How do you get one small protein to satisfy a greasy patch, a stretch of open backbone and charges of both signs, all at once? That is the problem posed by this site on a bacterial DUF2249 domain-containing protein. Hydrocarbon gains from being buried, while polar groups need partners to replace the water they give up.

Here is the target: MQLIPENAQKVDVEGATVDFYKFEKDGITYYAFDTSRCGPPEPMVNAMAGLKLITAPNVKLIMINHKMPMGLLNKIEENYDIEKEELPDGRVKLVFSYRPGKSEEANLNDSSCHG

And here is our starting binder, a nanobody: QVQLVESGGGVVQPGRSLRLSCAASGFTISDYTMGWYRQAPGKQRELVARIIAGSGYINYADSVKGRFTISRDNSKNTMYLQMNSLKPEDTAVYYCAALWGTLIKPLEEHWGQGTQVTVSS

Computed backbone of the complex, before any changes:
Amino acid sequence: MQLIPENAQKVDVEGATVDFYKFEKDGITYYAFDTSRCGPPEPMVNAMAGLKLITAPNVKLIMINHKMPMGLLNKIEENYDIEKEELPDGRVKLVFSYRPGKSEEANLNDSSCHG
Amino acid sequence: QVQLVESGGGVVQPGRSLRLSCAASGFTISDYTMGWYRQAPGKQRELVARIIAGSGYINYADSVKGRFTISRDNSKNTMYLQMNSLKPEDTAVYYCAALWGTLIKPLEEHWGQGTQVTVSS
Repeated sequence: MQLIPENAQKVDVEGATVDFYKFEKDGITYYAFDTSRCGPPEPMVNAMAGLKLITAPNVKLIMINHKMPMGLLNKIEENYDIEKEELPDGRVKLVFSYRPGKSEEANLNDSSCHG
Repeated sequence: QVQLVESGGGVVQPGRSLRLSCAASGFTISDYTMGWYRQAPGKQRELVARIIAGSGYINYADSVKGRFTISRDNSKNTMYLQMNSLKPEDTAVYYCAALWGTLIKPLEEHWGQGTQVTVSS
């Protein structure tokens, strides 16, 4: 199972601590990152950095993590449309989409509560 | 060469215990999601228990919670399944598996040959 196209290009994302990849599909620009081998605060830090890129309906963020990131979701779940999926190897995949009127209200500068 | 070898299967009476082992070679088990799956005759293969790569987070199937315990010994590159309070419904071929994918590469799957567990009076 392949999560993103093999030709996805590595891109620099401000504030990120893991590699991000960018690709296009059906008129949508996707950014993707994987924090499944990271501990706190890396999943939150990278998710917040990536969400700053989701400024229009044609841009989406893919997050792969070792478990459902409840801390992140508690902070921003009202601000984005979020598709969630458990992968065959037990990792989770989240796809964040822009939500007009709500995504602009997100506080993306609070990447961790304690830790 | 990647290899997974199960052992510890057998025939036991209900209520008894078995411990399965999965010895891995050719890779480091802590880098992979390691799991036990089982397949009874005429049924689809199902997850029994797994340890997620990196984090060590553990999942159990509802049917085995409280009775089975998955563990690993990274120094021996071996995964275990302790099966207590065995029931006839646990009769199946048990497989160990190592799964891992990167963001840009397909999921890598490695499976053992399976070991038979039969619970009957």

Every structure and every effect on binding here is computed, not measured. Numbering runs sequentially along each chain, with no antibody scheme.

At the start, the binder's CDR3 loop lays Leu103 and Ile104 against the target's Ile4 and Tyr21. In CDR2, Arg50 forms a salt bridge with target Glu86, and in CDR1, Asp31 offers its backbone to target Arg37. Each mutant of the binder is compared with its parent, the best design so far.

## Position 105

Introduce tryptophan in place of Lys105 and what you get is a predicted decline in binding. This CDR3 lysine only grazes target Met1, and the mutant cannot be placed reliably on the target, so the contacts leave the decline unexplained.

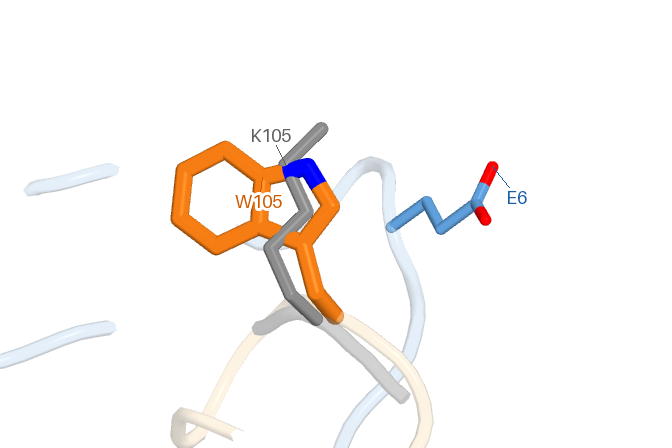
Tryptophan in place of Lys105 near target Glu6, with the old side chain gray, the new one orange and the target blue. Dashes in these pictures mark polar contacts in a single prediction; the text counts only contacts that most of the models share.

## Position 103

In terms of predicted binding, isoleucine in place of Leu103 puts the binder about on par with the parent. Isoleucine covers much the same patch, trading target Leu3 for Ile64, but loses the backbone hydrogen bond with target Ile4. The binder's Thr33 and Trp100 also lose contacts, at little apparent cost. We keep leucine.

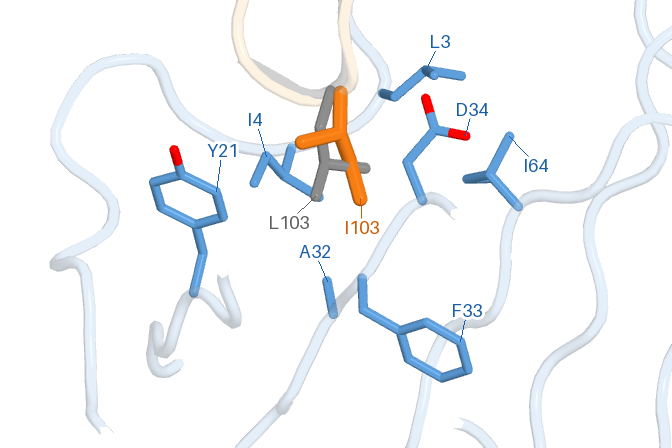
Isoleucine in place of Leu103, among target Leu3, Ile4, Tyr21, Phe33 and Ile64.

## Positions 31 and 104

With asparagine in place of Asp31 and leucine in place of Ile104, the modelled complex stays about as strong as before. Position 31 still bonds to target Arg37 through its backbone, which either residue can supply. Leu104 keeps the packing against target Ile4 and Tyr21 and adds a backbone hydrogen bond to Gln2, while binder Thr33 lets go of target Asp89. Neither substitution is kept.

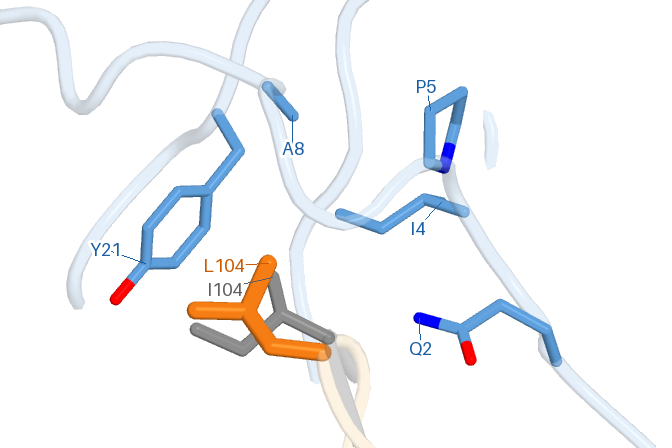
Leucine in place of Ile104, beside target Gln2, Ile4 and Tyr21.

## Positions 55 and 104

Predicted affinity with glutamine in place of both Ser55 and Ile104 stands above that of the parent. In CDR2, position 55 moves from target His66 to Cys38 and Gly39. Gln104 still lies against target Ile4 and Tyr21, but now hydrogen-bonds to the backbone of Glu6 and Ala8, and through its own backbone to Gln2.

Glutamine plausibly suits this spot because its methylenes can pack while its amide reaches polar backbone. We cannot divide the credit between the substitutions, and both go into the new parent.

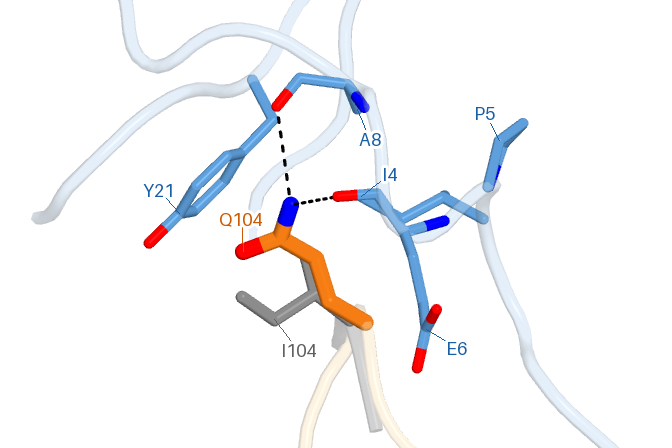
Glutamine in place of Ile104, with target Ile4, Glu6, Ala8 and Tyr21.

## Positions 53 and 100

Carrying tryptophan in place of Ala53 and glutamate in place of Trp100, the binder is impaired in predicted binding. In the parent, Ala53 of CDR2 brushes target Ser36 and Arg37, and Trp100 of CDR3 rests on that arginine. You might hope for a salt bridge from the glutamate, but no dependable arrangement emerges, and we cannot say which substitution is responsible.

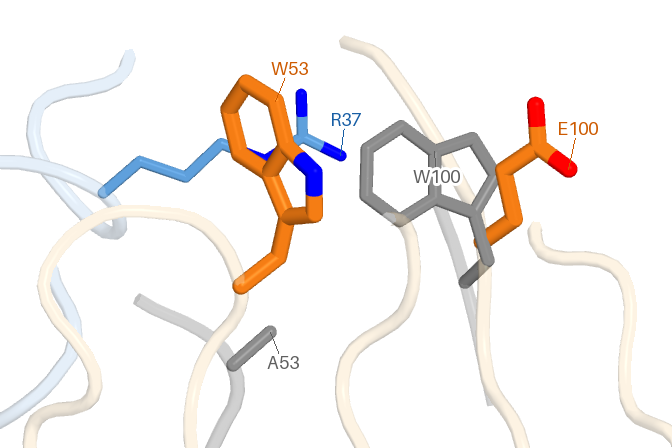
Tryptophan in place of Ala53 and glutamate in place of Trp100, around target Arg37.

## Position 100

Introduce leucine in place of Trp100 and what you get is an improvement in computed binding. Tryptophan lies against target Arg37, whereas leucine hardly reaches it. Less contact does not explain a gain, though perhaps the loop accommodates the smaller side chain more easily. Leu100 joins the glutamines in the parent.

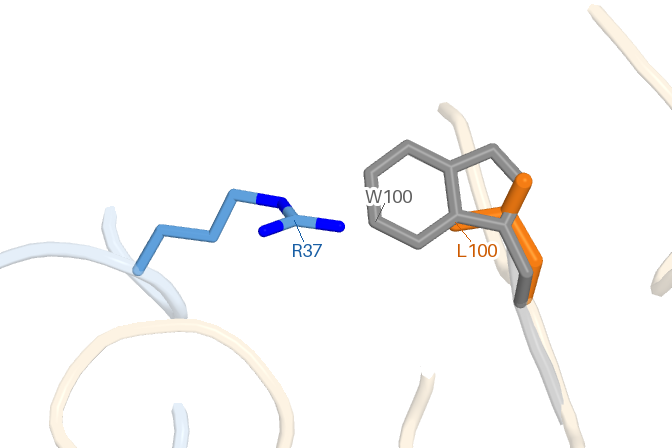
Leucine in place of Trp100, next to target Arg37.

## Position 103 in a new setting

In terms of binding the target, isoleucine in place of Leu103 is predicted to make the binder far inferior to this parent. Leucine now pairs its backbone with target Leu3 as well as Ile4, and the mutant finds no convincing fit. The same substitution is roughly neutral in the starting design, so its cost seems to depend on the surrounding sequence.

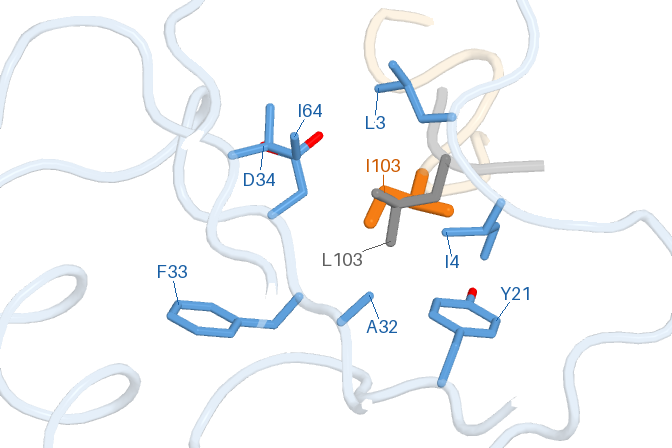
Isoleucine in place of Leu103, with target Leu3, Ile4, Tyr21 and Asp34.

## Positions 101 and 103

Owing to alanine in place of Gly101 and valine in place of Leu103, the modelled complex weakens sharply. The parent's Gly101 sits at the edge of target Asp34, Asp89 and Arg91. Alanine adds a methyl there, and valine shortens the reach toward target Tyr21 and Phe33. Either could hurt, but we have no trustworthy structure to inspect.

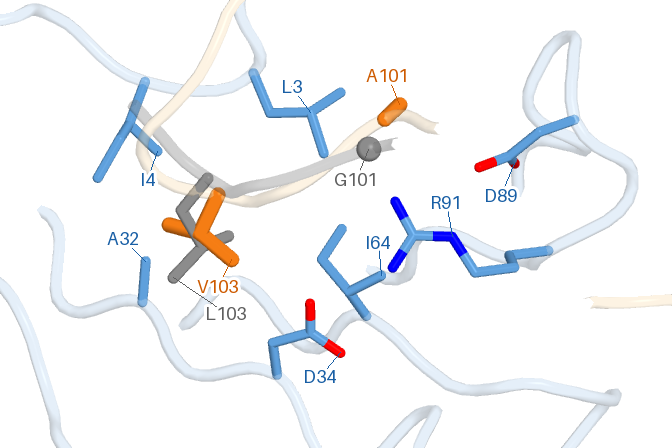
Alanine in place of Gly101 and valine in place of Leu103, with target Leu3, Ile4, Asp34, Asp89 and Arg91.

## Positions 54 and 100

Expected affinity with tyrosine in place of Gly54 and glutamate in place of Leu100 stands far below that of the parent. The CDR2 tyrosine packs against target Arg37 and hydrogen-bonds to it, while glutamate, like leucine, scarcely meets it. Meanwhile, binder Asp31 and Gln55 lose their hydrogen bonds to that residue, and Leu103 loses its bond to target Leu3. The new contacts may come at the price of better ones.

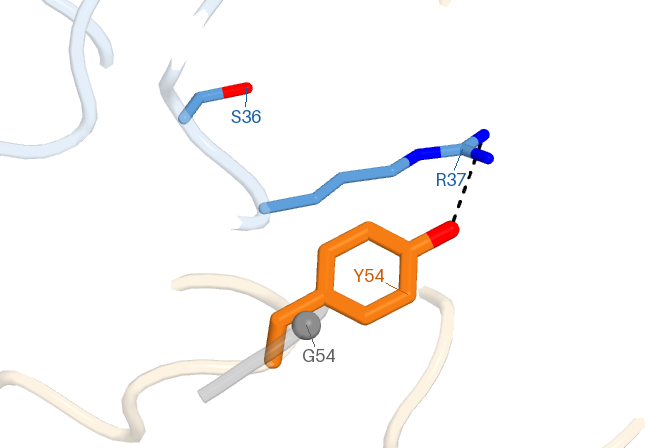
Tyrosine in place of Gly54, beside target Ser36 and Arg37.

## Positions 50 and 57

Carrying leucine in place of Arg50 and isoleucine in place of Tyr57, the binder is predicted to bind less well than the parent. Leucine cannot form the salt bridge to target Glu86 and only skims Asp89 and Gly90. Isoleucine keeps target His66 but loses Lys67. Both substitutions thin out the CDR2 interface, so both may contribute.

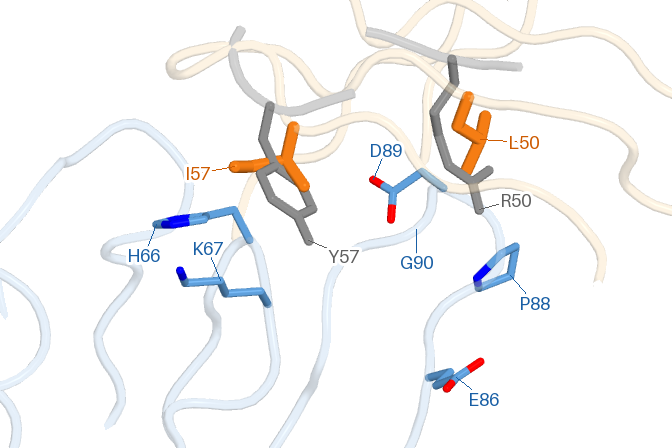
Leucine in place of Arg50 and isoleucine in place of Tyr57, facing target His66, Lys67, Glu86 and Asp89.

## Position 99

Introduce phenylalanine in place of Leu99 and you get an improvement in predicted binding. Either side chain at this CDR3 position packs against target Asp89, and binder Gln104 actually loses its backbone bond to target Gln2. The flat ring may cover the target's loop better, though the contacts do not establish that. Phe99 is carried forward.

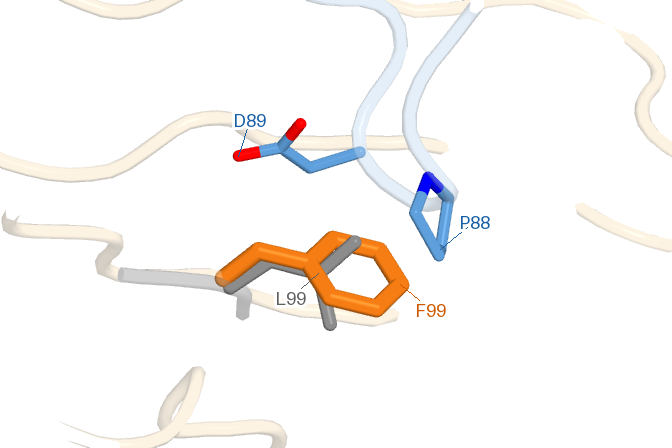
Phenylalanine in place of Leu99, beside target Pro88 and Asp89.

## Positions 103 and 105

In terms of computed binding, phenylalanine in place of Leu103 with asparagine in place of Lys105 makes the binder far inferior to the parent. Yet the ring keeps leucine's backbone bonds and packing, and adds target Ala32 and Ile64, while position 105 stays peripheral. The contacts do not account for this loss, and we cannot pin it on either substitution alone.

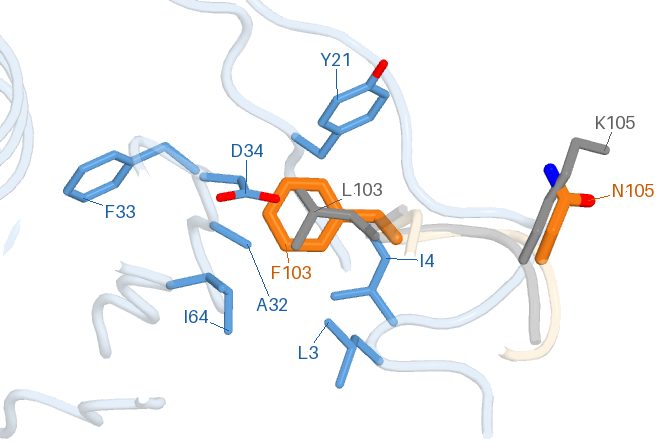
Phenylalanine in place of Leu103 and asparagine in place of Lys105, with target Ile4, Tyr21, Ala32 and Ile64.

## Position 103 alongside Phe99

Owing to isoleucine in place of Leu103, the complex is predicted to weaken. Isoleucine still occupies the patch around target Tyr21 and Phe33, but the backbone bonds to target Leu3 and Ile4 are gone, along with the packing on Leu3. Branching next to the backbone may disturb this pairing, which is more extensive here than in the more tolerant starting design.

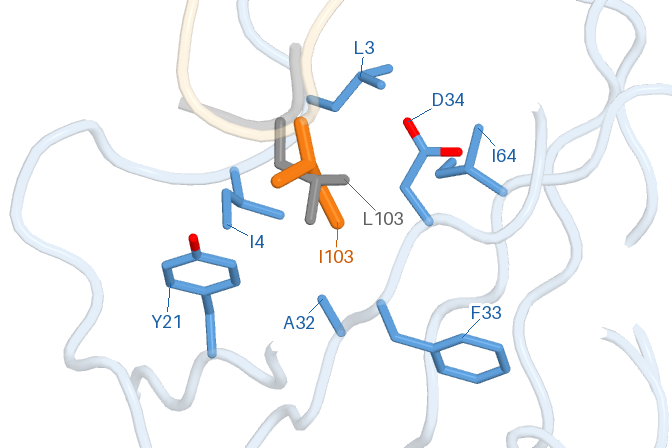
Isoleucine in place of Leu103, amid target Leu3, Ile4, Tyr21, Ala32 and Phe33.

## Positions 55 and 104 revisited

Modelled affinity with serine in place of Gln55 and threonine in place of Gln104 stands far below that of the parent. Serine returns to target His66, giving up Arg37, Cys38 and Gly39. Threonine keeps target Ile4 and Tyr21 but makes no hydrogen bond to Glu6 or Ala8. Both replacements are polar, which suggests that reach matters in at least one of these positions.

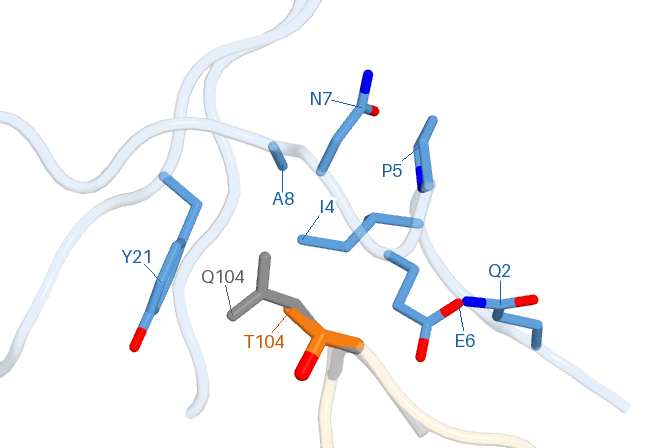
Threonine in place of Gln104, with target Gln2, Ile4, Glu6, Ala8 and Tyr21.

## Position 53

Carrying tryptophan in place of Ala53, this time alone, the binder is severely impaired in predicted binding. The ring presses against target Arg37, which alanine only brushes, and binder Leu107 gains a backbone bond to target Met1. But hydrogen bonds disappear from binder Asp31, Arg50 and Leu103, across all three loops. The added bulk probably shifts how the whole nanobody sits.

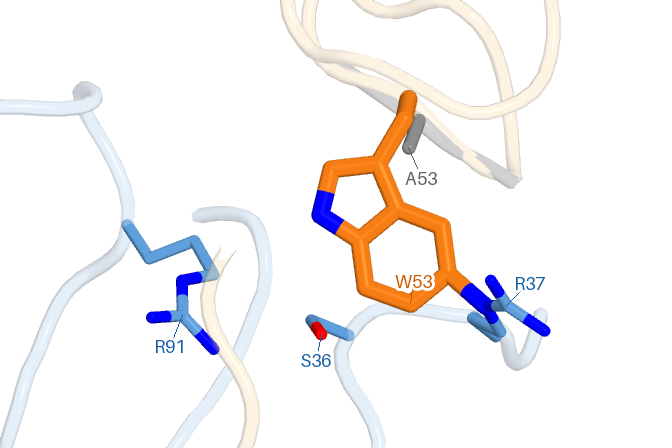
Tryptophan in place of Ala53, near target Ser36, Arg37 and Arg91.

## Lysine at 103

Introduce lysine in place of Leu103 and what you get is a steep decline in expected binding. Leucine nestles among target Leu3, Ile4, Tyr21 and Phe33, whereas the mutant has no well-defined placement. A likely reason is the cost of stripping water from a charged amine in such a nonpolar patch.

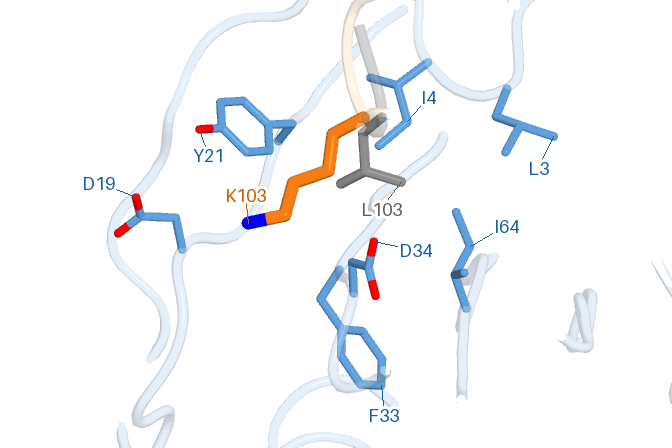
Lysine in place of Leu103, with target Leu3, Ile4, Asp19, Tyr21 and Phe33.

## Position 50

In terms of predicted binding, aspartate in place of Arg50 leaves the binder far inferior to the parent. Arginine pairs with target Glu86 and donates a hydrogen bond to the backbone of target Asp89. The mutant's geometry is uncertain, but a short, negative side chain would presumably lose these interactions and repel the acidic surface.

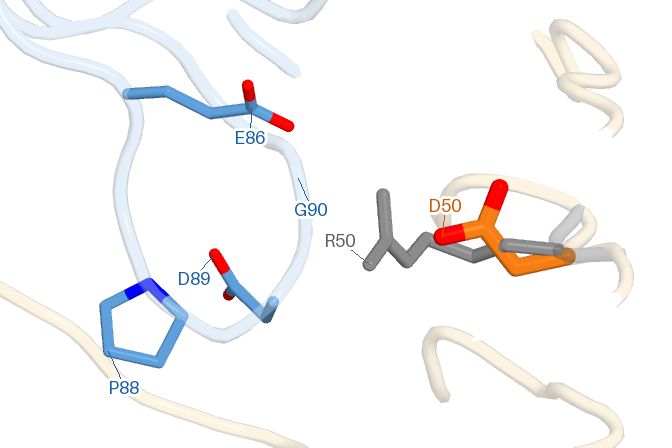
Aspartate in place of Arg50, laid onto the parent's pose, with target Glu86, Pro88, Asp89 and Gly90.

## Position 33

Owing to asparagine in place of Thr33, the computed complex weakens greatly. This CDR1 threonine hardly meets target Asp89, and asparagine gains a hydrogen bond to it. However, binder Arg50 loses its salt bridge and its bond to that aspartate's backbone, and binder Gln55 loses its bond to target Arg37. The new bond seems to disrupt a more valuable network.

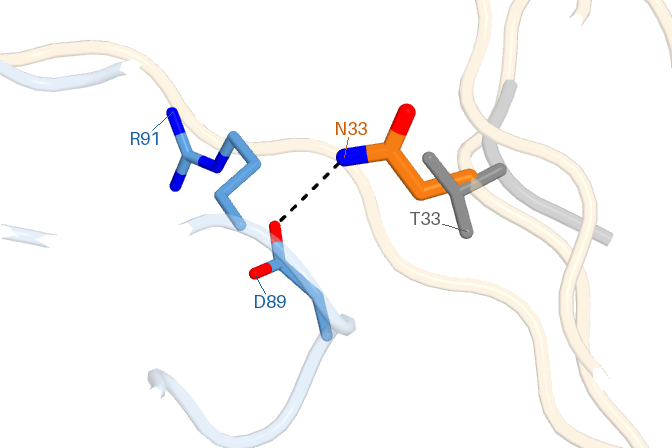
Asparagine in place of Thr33, beside target Asp89 and Arg91.

## Position 101

Predicted affinity with aspartate in place of Gly101 stands far below that of the parent. Glycine lies close to target Asp34, Asp89 and Arg91, and the mutant yields no reliable complex. Charge repulsion is possible, but a need for glycine's small size or flexibility would also fit the earlier mutant containing alanine here.

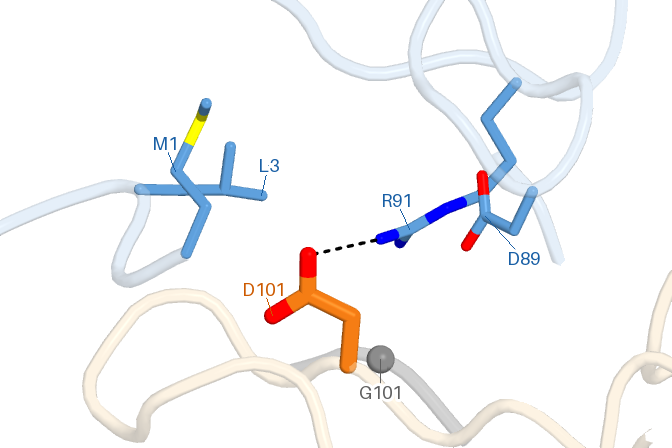
Aspartate in place of Gly101, with target Met1, Leu3, Asp89 and Arg91.

## What this target wants

The best design has glutamine in place of Ser55 and Ile104, phenylalanine in place of Leu99 and leucine in place of Trp100. It is predicted to bind far better than the start, with a confidently modelled interface.

Here is its sequence: QVQLVESGGGVVQPGRSLRLSCAASGFTISDYTMGWYRQAPGKQRELVARIIAGQGYINYADSVKGRFTISRDNSKNTMYLQMNSLKPEDTAVYYCAAFLGTLQKPLEEHWGQGTQVTVSS

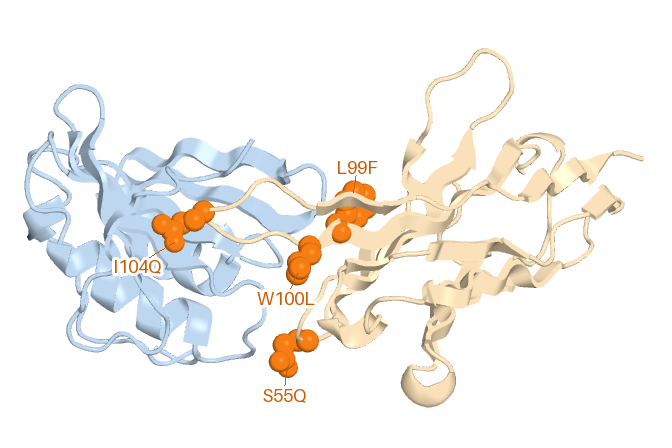
The whole final complex, with the target pale blue, the binder pale orange and the side chains that differ from the start as orange spheres.

So what do the predictions favor? On the target's hydrophobic patch, they favor leucine at binder position 103, its backbone paired with target Leu3 and Ile4. On the acidic side, they favor arginine at 50 for target Glu86, and phenylalanine at 99 against target Asp89. Glutamines at 55 and 104, tested only together, supply long, neutral side chains that both pack and reach the target's backbone. At 100, leucine is preferred to tryptophan.

They also favor leaving the binder's Thr33, Ala53 and Gly101 alone, however little these seem to touch. They argue against bulk at 53, an acid at 50 or 101, and a positive charge or branching next to the backbone at 103. Above all, be wary of an extra contact with target Arg37 or Asp89 when it costs hydrogen bonds that the interface already has.